Researcher: What is the target, and where does the nanobody sit on it?

Modeller: It is a colicin E3-like ribonuclease domain-containing protein from Clostridia, possibly just one domain of it. The site is mostly loops, with a hydrophobic stretch, two acidic residues in a helix and several basic side chains. Every structure and outcome here comes from prediction, with nothing measured in an assay.

Researcher: The target sequence is: MRLKIRRNKHLIPYSPPSFLEDCFILSKRIEGKKTWKSRDGKRLYQWDSQHGDVEIYSAKNGVHLGSADKITGRTIKPAVKGRKLSDV

The starting nanobody is: QVKLQESGGGLVQPGESLTLSCAVSVRDFEKGQMGWYRQAPGKQREMVASINSRGRVFYLDSVKGRFTVSRDNTKNTVKLQMNSLKPEDTAIYYCNAVLWDEDDDYFYWGQGTQVTVSS

The predicted pose of the binder on its target:
Amino acid sequence: MRLKIRRNKHLIPYSPPSFLEDCFILSKRIEGKKTWKSRDGKRLYQWDSQHGDVEIYSAKNGVHLGSADKITGRTIKPAVKGRKLSDV
Amino acid sequence: QVKLQESGGGLVQPGESLTLSCAVSVRDFEKGQMGWYRQAPGKQREMVASINSRGRVFYLDSVKGRFTVSRDNTKNTVKLQMNSLKPEDTAIYYCNAVLWDEDDDYFYWGQGTQVTVSS
């Protein structure tokens, strides 16, 4: 078996409890990542394992809208200019 | 093995109703996300209605107020009540289940059932 050696940063896996339990898992990964859709369908969410929070994107055009707290879903970080998901 | 079996599709006139049903043969059905996607010719498959394990529901904007998704965790069935059908609702409708094991999500699809709303 070939072993791929990589240098991992400390990563924080997604785990409940989370507001994402009230959201809807998409049938496809976007940019290779599991993606949730909000209850009103207007937002997409992806887990940020580096910071342990949830990235928020517009479901319409993929534009980054900020980061949310895992538990409450409230925005805790602002949008990063130019950050965008493709193929939403 | 997981099997999803859809029923209830057909040809109807505008304004009529149909009920789609999906029998899902799995363990732990109640822990899954269940729903319906549709695909019209030349278009991408889109989520029409979904109901997750916490009982929350999603509806595509164009079907809100006309379609109702429901699940029966004792019979392992998912239903889609489609009222006030329009020609724009013409598509193949697919039952979808998102089921878990310890480490991953698994996506399962039914064979699809044709819904045709005549113009």

Numbering is sequential along each chain. Each step mutates the template, the best nanobody so far. What does Ile51Pro in CDR2 do?

Modeller: Predicted affinity falls sharply, and no reliable pose emerges. Ile51 only grazes target Phe24, so the likelier cause is structural: proline lacks a backbone NH and may distort the strand supporting CDR2.

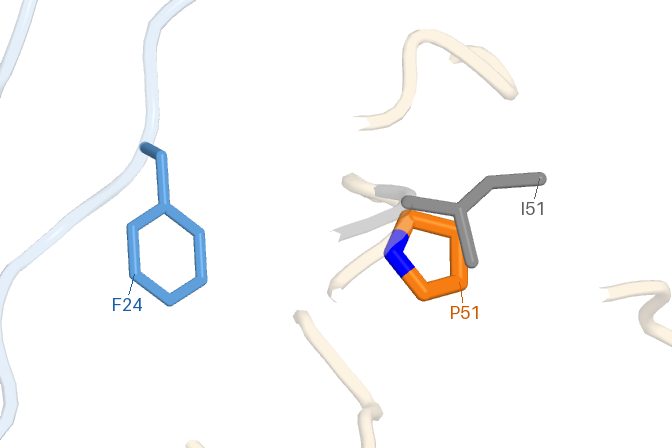
Ile51Pro near target Phe24, with the old side chain gray, the new one orange and target residues blue. Only one of the repeated predictions is pictured each time, with dashes for its possible hydrogen bonds; the description keeps to bonds found in a majority of the models.

Researcher: And Arg54Asn in CDR2 with Asp105Thr in CDR3?

Modeller: Predicted affinity falls steeply. In the template, Arg54 forms salt bridges with target Glu21 and Asp22, and Asp105 with target Lys34. Both replacements are neutral, which may be why the complex cannot be placed confidently, but either could be responsible.

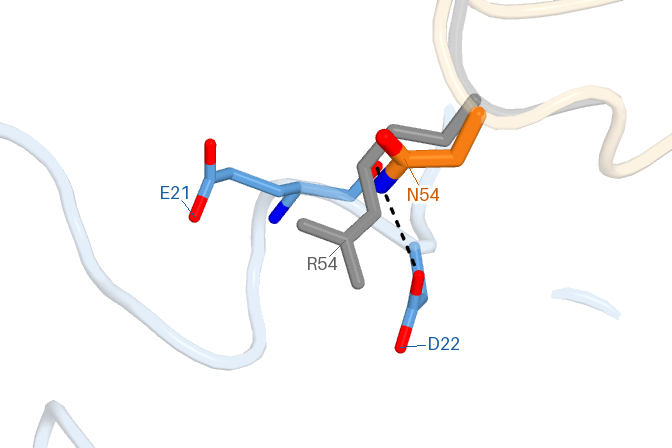
Arg54Asn with target Glu21 and Asp22.

Researcher: What about Arg54Ser with Phe107Trp in CDR3?

Modeller: The pair brings a large fall in predicted affinity and no dependable pose. Serine cannot supply arginine's salt bridges, and tryptophan may crowd the spot where Phe107 lies against target Ile25, Leu26 and Ser27.

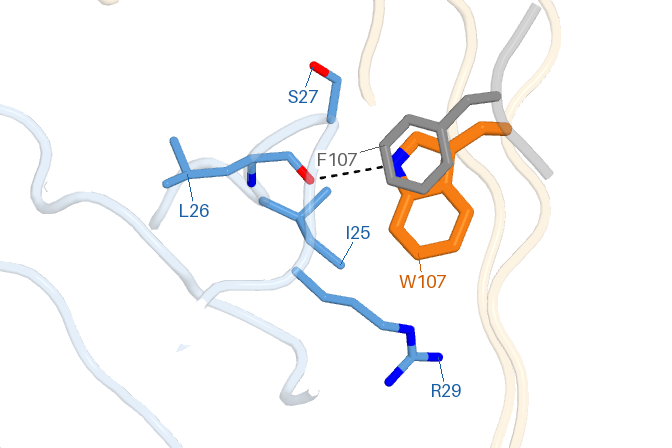
Phe107Trp with target Ile25, Leu26, Ser27 and Arg29.

Researcher: How do Arg56Tyr and Phe58Met, both in CDR2, fare?

Modeller: Predicted affinity rises, and this becomes the template. Arg56 pairs with target Asp22 but sits near the like charge of target Arg39. Tyr56 packs against both and hydrogen-bonds to Arg39, plausibly relieving repulsion. Met58 keeps phenylalanine's contacts with target Phe24 and Lys37, trading Gly41 for Arg39. The nanobody's Trp100 also gains target Tyr14 and Pro16. Neither mutation can be credited alone.

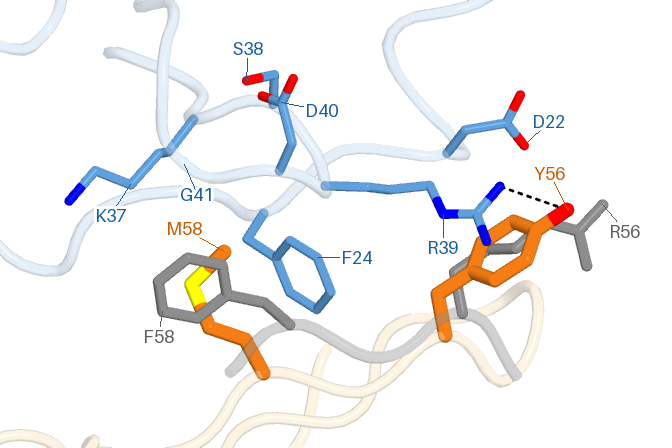
Arg56Tyr and Phe58Met with target Asp22, Phe24 and Lys37 through Gly41.

Researcher: Next, Gln33Val in CDR1 with Val98His in CDR3?

Modeller: There is a steep fall in predicted affinity, and the pose is unresolved. Gln33 hydrogen-bonds to the backbone of target Ile25, which a valine side chain cannot do. Histidine also puts a polar ring where Val98 meets Ile25. Either might contribute.

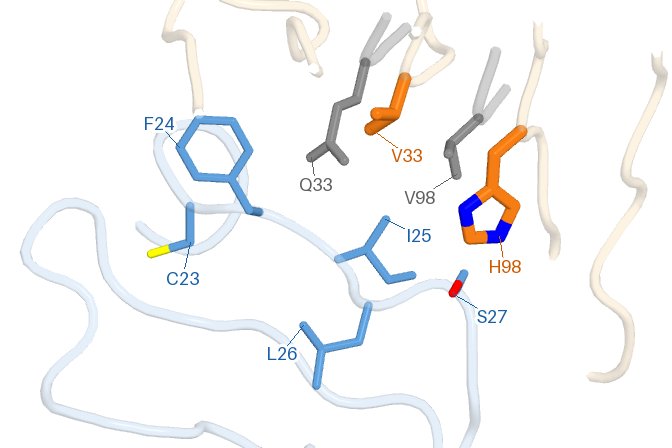
Gln33Val and Val98His with target Cys23 through Ser27.

Researcher: And Val98Tyr alone?

Modeller: Predicted affinity rises, so Tyr98 joins the template. Like valine, it rests on target Ile25, perhaps covering more of it. Framework Tyr37 gains a hydrogen bond to target Ser27, while Gln33 loses its packing on Ile25 and the nanobody's Asp104 loses a salt bridge to target Arg29. These exchanges don't clearly explain the gain.

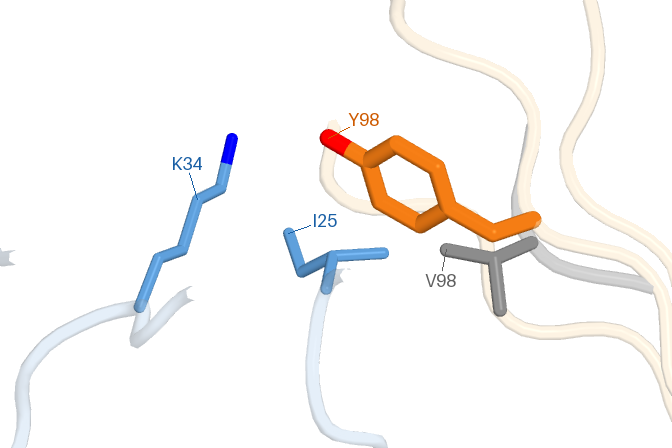
Val98Tyr with target Ile25 and Lys34.

Researcher: What does Arg54Lys do?

Modeller: Predicted affinity holds level, and the template keeps arginine. Arginine bridges both target acids; lysine bridges Asp22 and packs against Glu21. Retaining the positive charge seems to be enough.

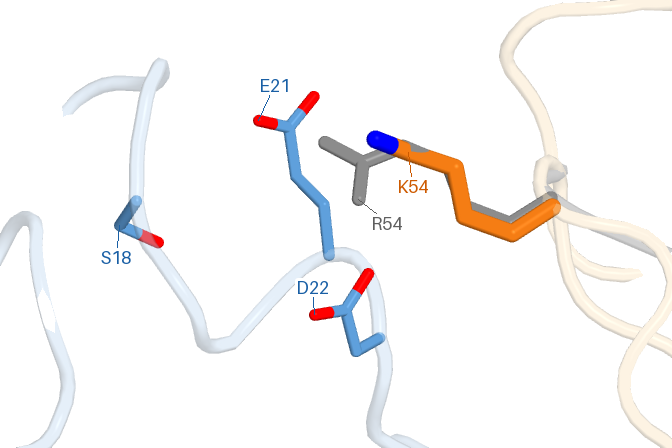
Arg54Lys with target Ser18, Glu21 and Asp22.

Researcher: What about Gln33Met with Asn52Gly in CDR2?

Modeller: Predicted affinity falls a long way, with no trustworthy pose. Asn52 lies against target Phe24 and hydrogen-bonds to the backbone of Asp22 and Cys23. Glycine has no side chain for that, and methionine lacks the amide with which Gln33 holds target Ile25.

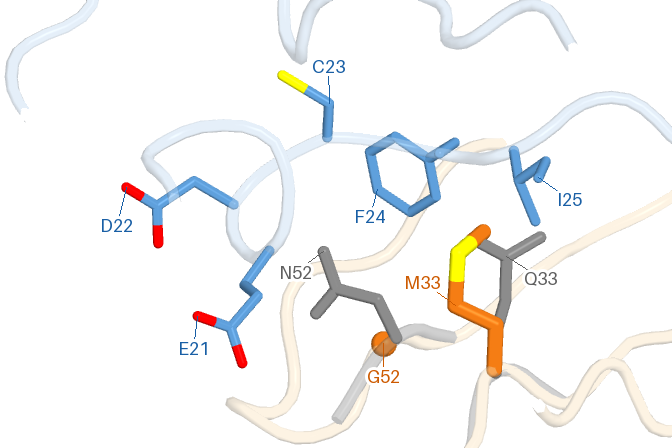
Asn52Gly and Gln33Met laid onto the template's pose, with target Glu21 through Ile25.

Researcher: And Asn52Lys with Arg54His?

Modeller: Again predicted affinity falls heavily, leaving the pose uncertain. Lysine is probably too long to reproduce Asn52's backbone bonds, and mostly uncharged histidine is a poor partner for target Glu21 and Asp22.

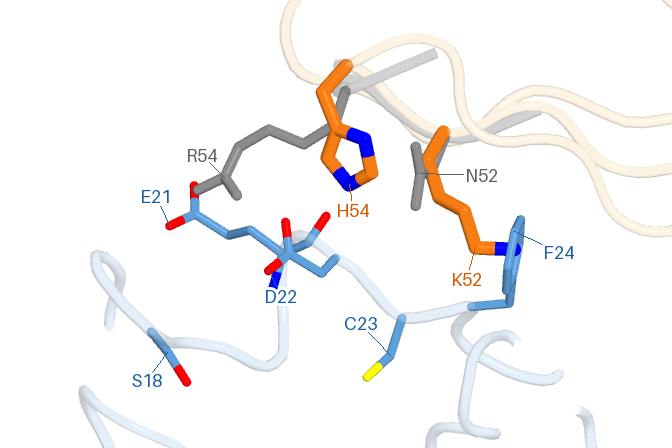
Asn52Lys and Arg54His laid onto the template's pose, with target Ser18 and Glu21 through Phe24.

Researcher: How about Gln33Trp with Val57Trp in CDR2?

Modeller: They produce a large fall in predicted affinity. Trp33 hydrogen-bonds to the backbone of target Cys23 instead of Ile25, the pose shifts, and Asn52 loses both backbone bonds. Val57 only brushes target Phe24, and Trp57 makes no lasting contact. Bulk at 33 may be displacing the nanobody, though that isn't isolated.

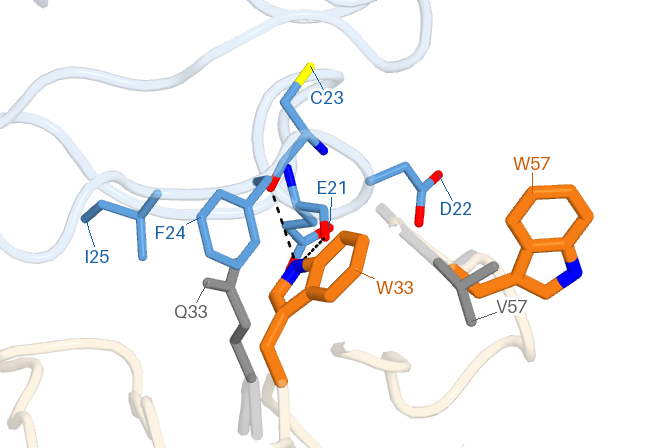
Gln33Trp and Val57Trp with target Glu21 through Ile25.

Researcher: What comes of Ser53Gly in CDR2?

Modeller: Predicted affinity is essentially unchanged, so serine stays. It scarcely reaches target Glu21 and glycine makes no steady contact, so there seems little to lose.

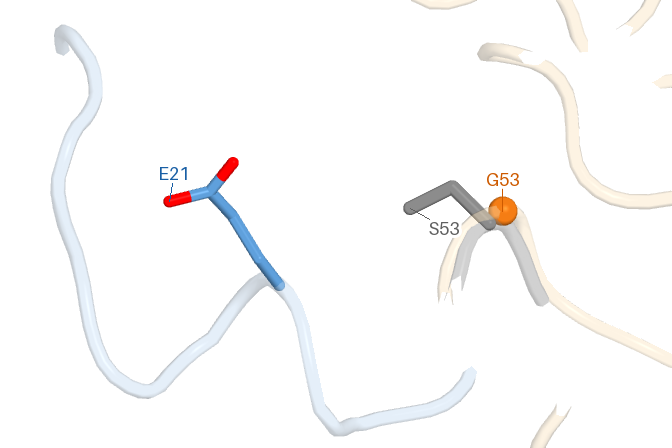
Ser53Gly with target Glu21.

Researcher: And Ser50Val with Tyr56Met, both in CDR2?

Modeller: Predicted affinity stays about the same, and neither is kept. Val50 meets target Phe24 as serine does. Met56 retains tyrosine's packing on target Asp22, Phe24 and Arg39 without the hydrogen bond. That bond looks dispensable, unless valine compensates.

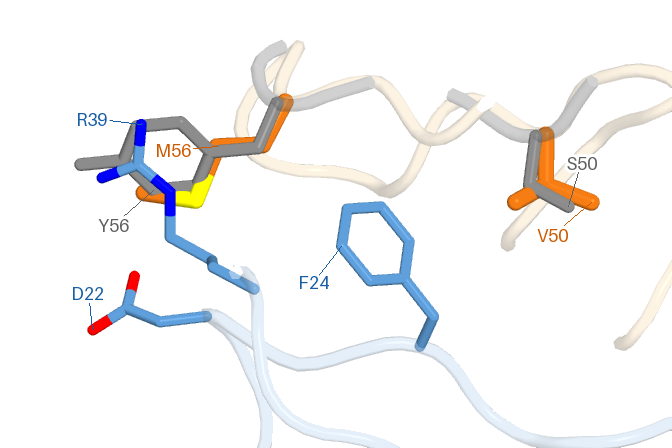
Ser50Val and Tyr56Met with target Asp22, Phe24 and Arg39.

Researcher: What about Tyr56Pro with Phe107Trp?

Modeller: Predicted affinity falls sharply. Pro56 still touches target Phe24 and Arg39, but loses Asp22 and the hydrogen bond, and may strain CDR2. Trp107 touches the same residues as phenylalanine. It appears in two steep falls, but never alone, so its role is unclear.

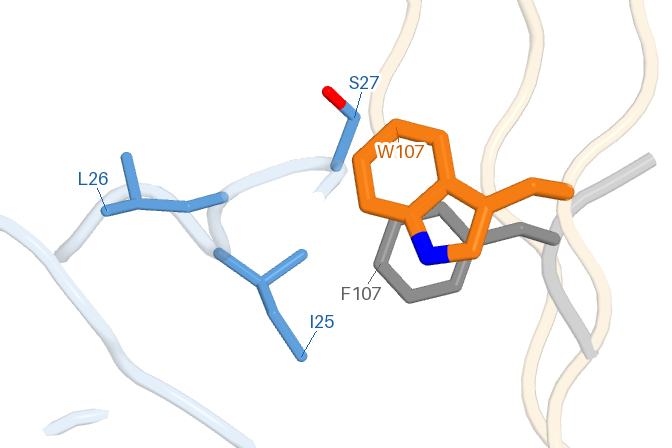
Phe107Trp with target Ile25, Leu26 and Ser27.

Researcher: What does Tyr98Lys do?

Modeller: Predicted affinity barely moves, and the template keeps tyrosine. Lysine's long chain still lies on target Ile25, and it adds a hydrogen bond to Ser27. Trp100 gains contacts while Asp105 loses its salt bridge to target Lys34. Reach may matter more than aromaticity at 98.

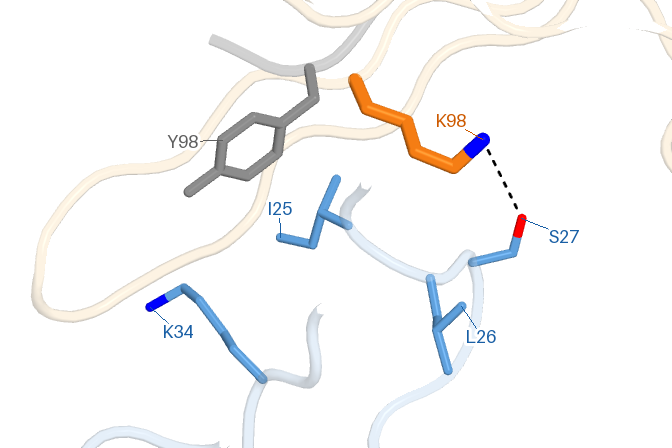
Tyr98Lys with target Ile25, Leu26, Ser27 and Lys34.

Researcher: And Gln33Trp with Phe107Gln?

Modeller: The fall in predicted affinity is large. Trp33 again bonds to target Cys23 in a shifted pose, and Asn52 loses its backbone bonds. That repetition points toward Trp33. However, Gln107 also gives up hydrophobic contact with target Ile25 and Leu26, while gaining a bond to the Ser27 backbone.

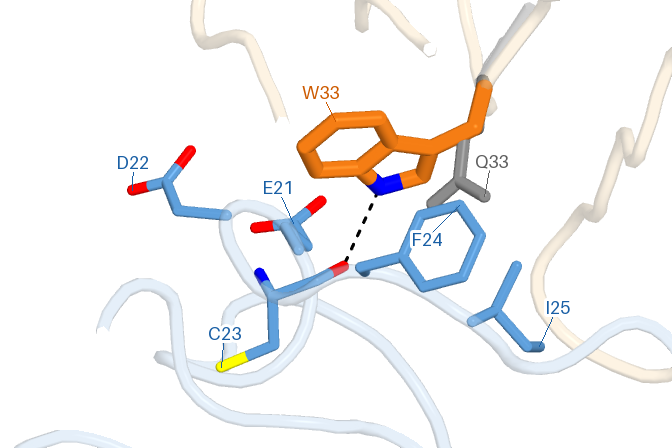
Gln33Trp with target Glu21 through Ile25.

Researcher: How do Val57Thr in CDR2 and Tyr106Asp in CDR3 fare?

Modeller: Predicted affinity rises, and both enter the template. Tyr106 has no steady contact, whereas Asp106 forms a salt bridge with target Lys34 as Asp105 withdraws. Thr57 skims target Phe24 just as valine does. A better-placed charge is a plausible reason, but the mutations aren't separated.

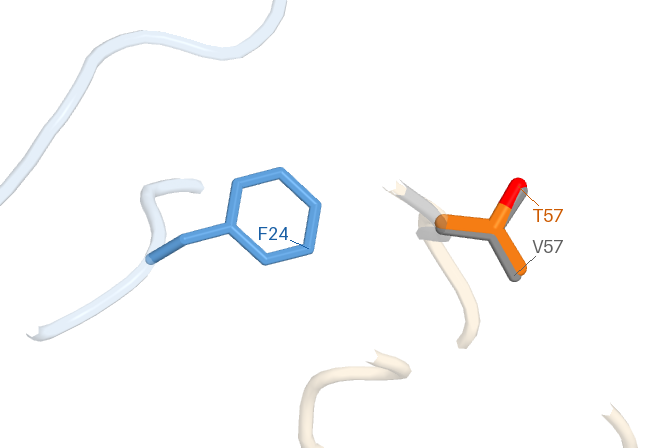
Val57Thr with target Phe24.

Researcher: What about Asp105Val with Asp106Asn?

Modeller: Predicted affinity falls steeply. Neutral Asn106 loses the salt bridge to target Lys34, which Val105 merely grazes in place of a non-contacting aspartate. The nanobody's Asp104 takes over the bridge, apparently without making up the loss, and Tyr56 loses its bond to target Arg39. Removing two negative charges near Lys34 may be the cost.

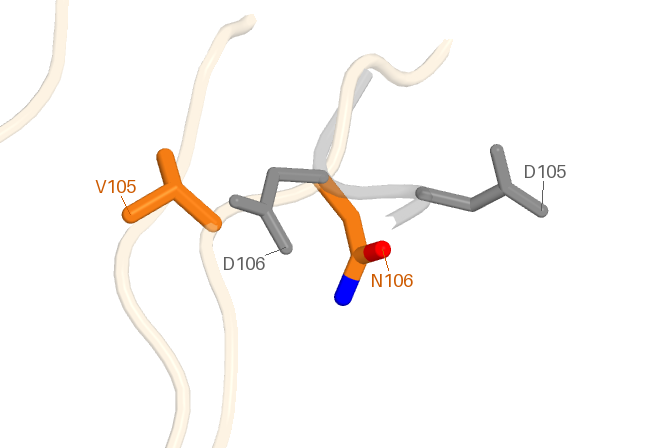
Asp105Val and Asp106Asn, with the template laid onto the new pose and no target residue close enough to draw.

Researcher: Which design is best overall?

Modeller: The one carrying Arg56Tyr, Val57Thr, Phe58Met, Val98Tyr and Tyr106Asp. Its predicted affinity is far above the start's, and its modelled interface is confident.

Its sequence is: QVKLQESGGGLVQPGESLTLSCAVSVRDFEKGQMGWYRQAPGKQREMVASINSRGYTMYLDSVKGRFTVSRDNTKNTVKLQMNSLKPEDTAIYYCNAYLWDEDDDDFYWGQGTQVTVSS

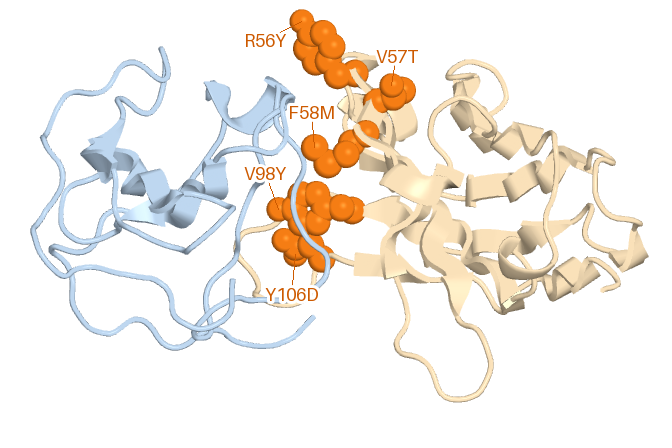
The final complex, target pale blue and nanobody pale orange, with side chains that differ from the start as orange spheres.

Researcher: So what does this target want from a binder?

Modeller: The predictions favor small amide side chains at nanobody positions 33 and 52, bonding to the target backbone from Asp22 to Ile25. Around them, Ser50, Tyr56 and Met58 cover target Phe24, Tyr98 and Phe107 cover Ile25, and Trp100 lies on Tyr14 through Pro16. Framework Tyr37 and Trp109 meet target Ser27.

They also favor complementary charge: arginine or lysine at 54 for the target's acidic pair, an uncharged packing residue at 56 beside target Arg39, and aspartate at 106 for target Lys34. Position 53 tolerates glycine, and 98 tolerates lysine.

They disfavor proline at 51. With less certainty, since these mutations come in pairs, they argue against proline at 56, replacing Gln33, Asn52 or Phe107, neutralizing position 54, and stripping the acidic residues from CDR3.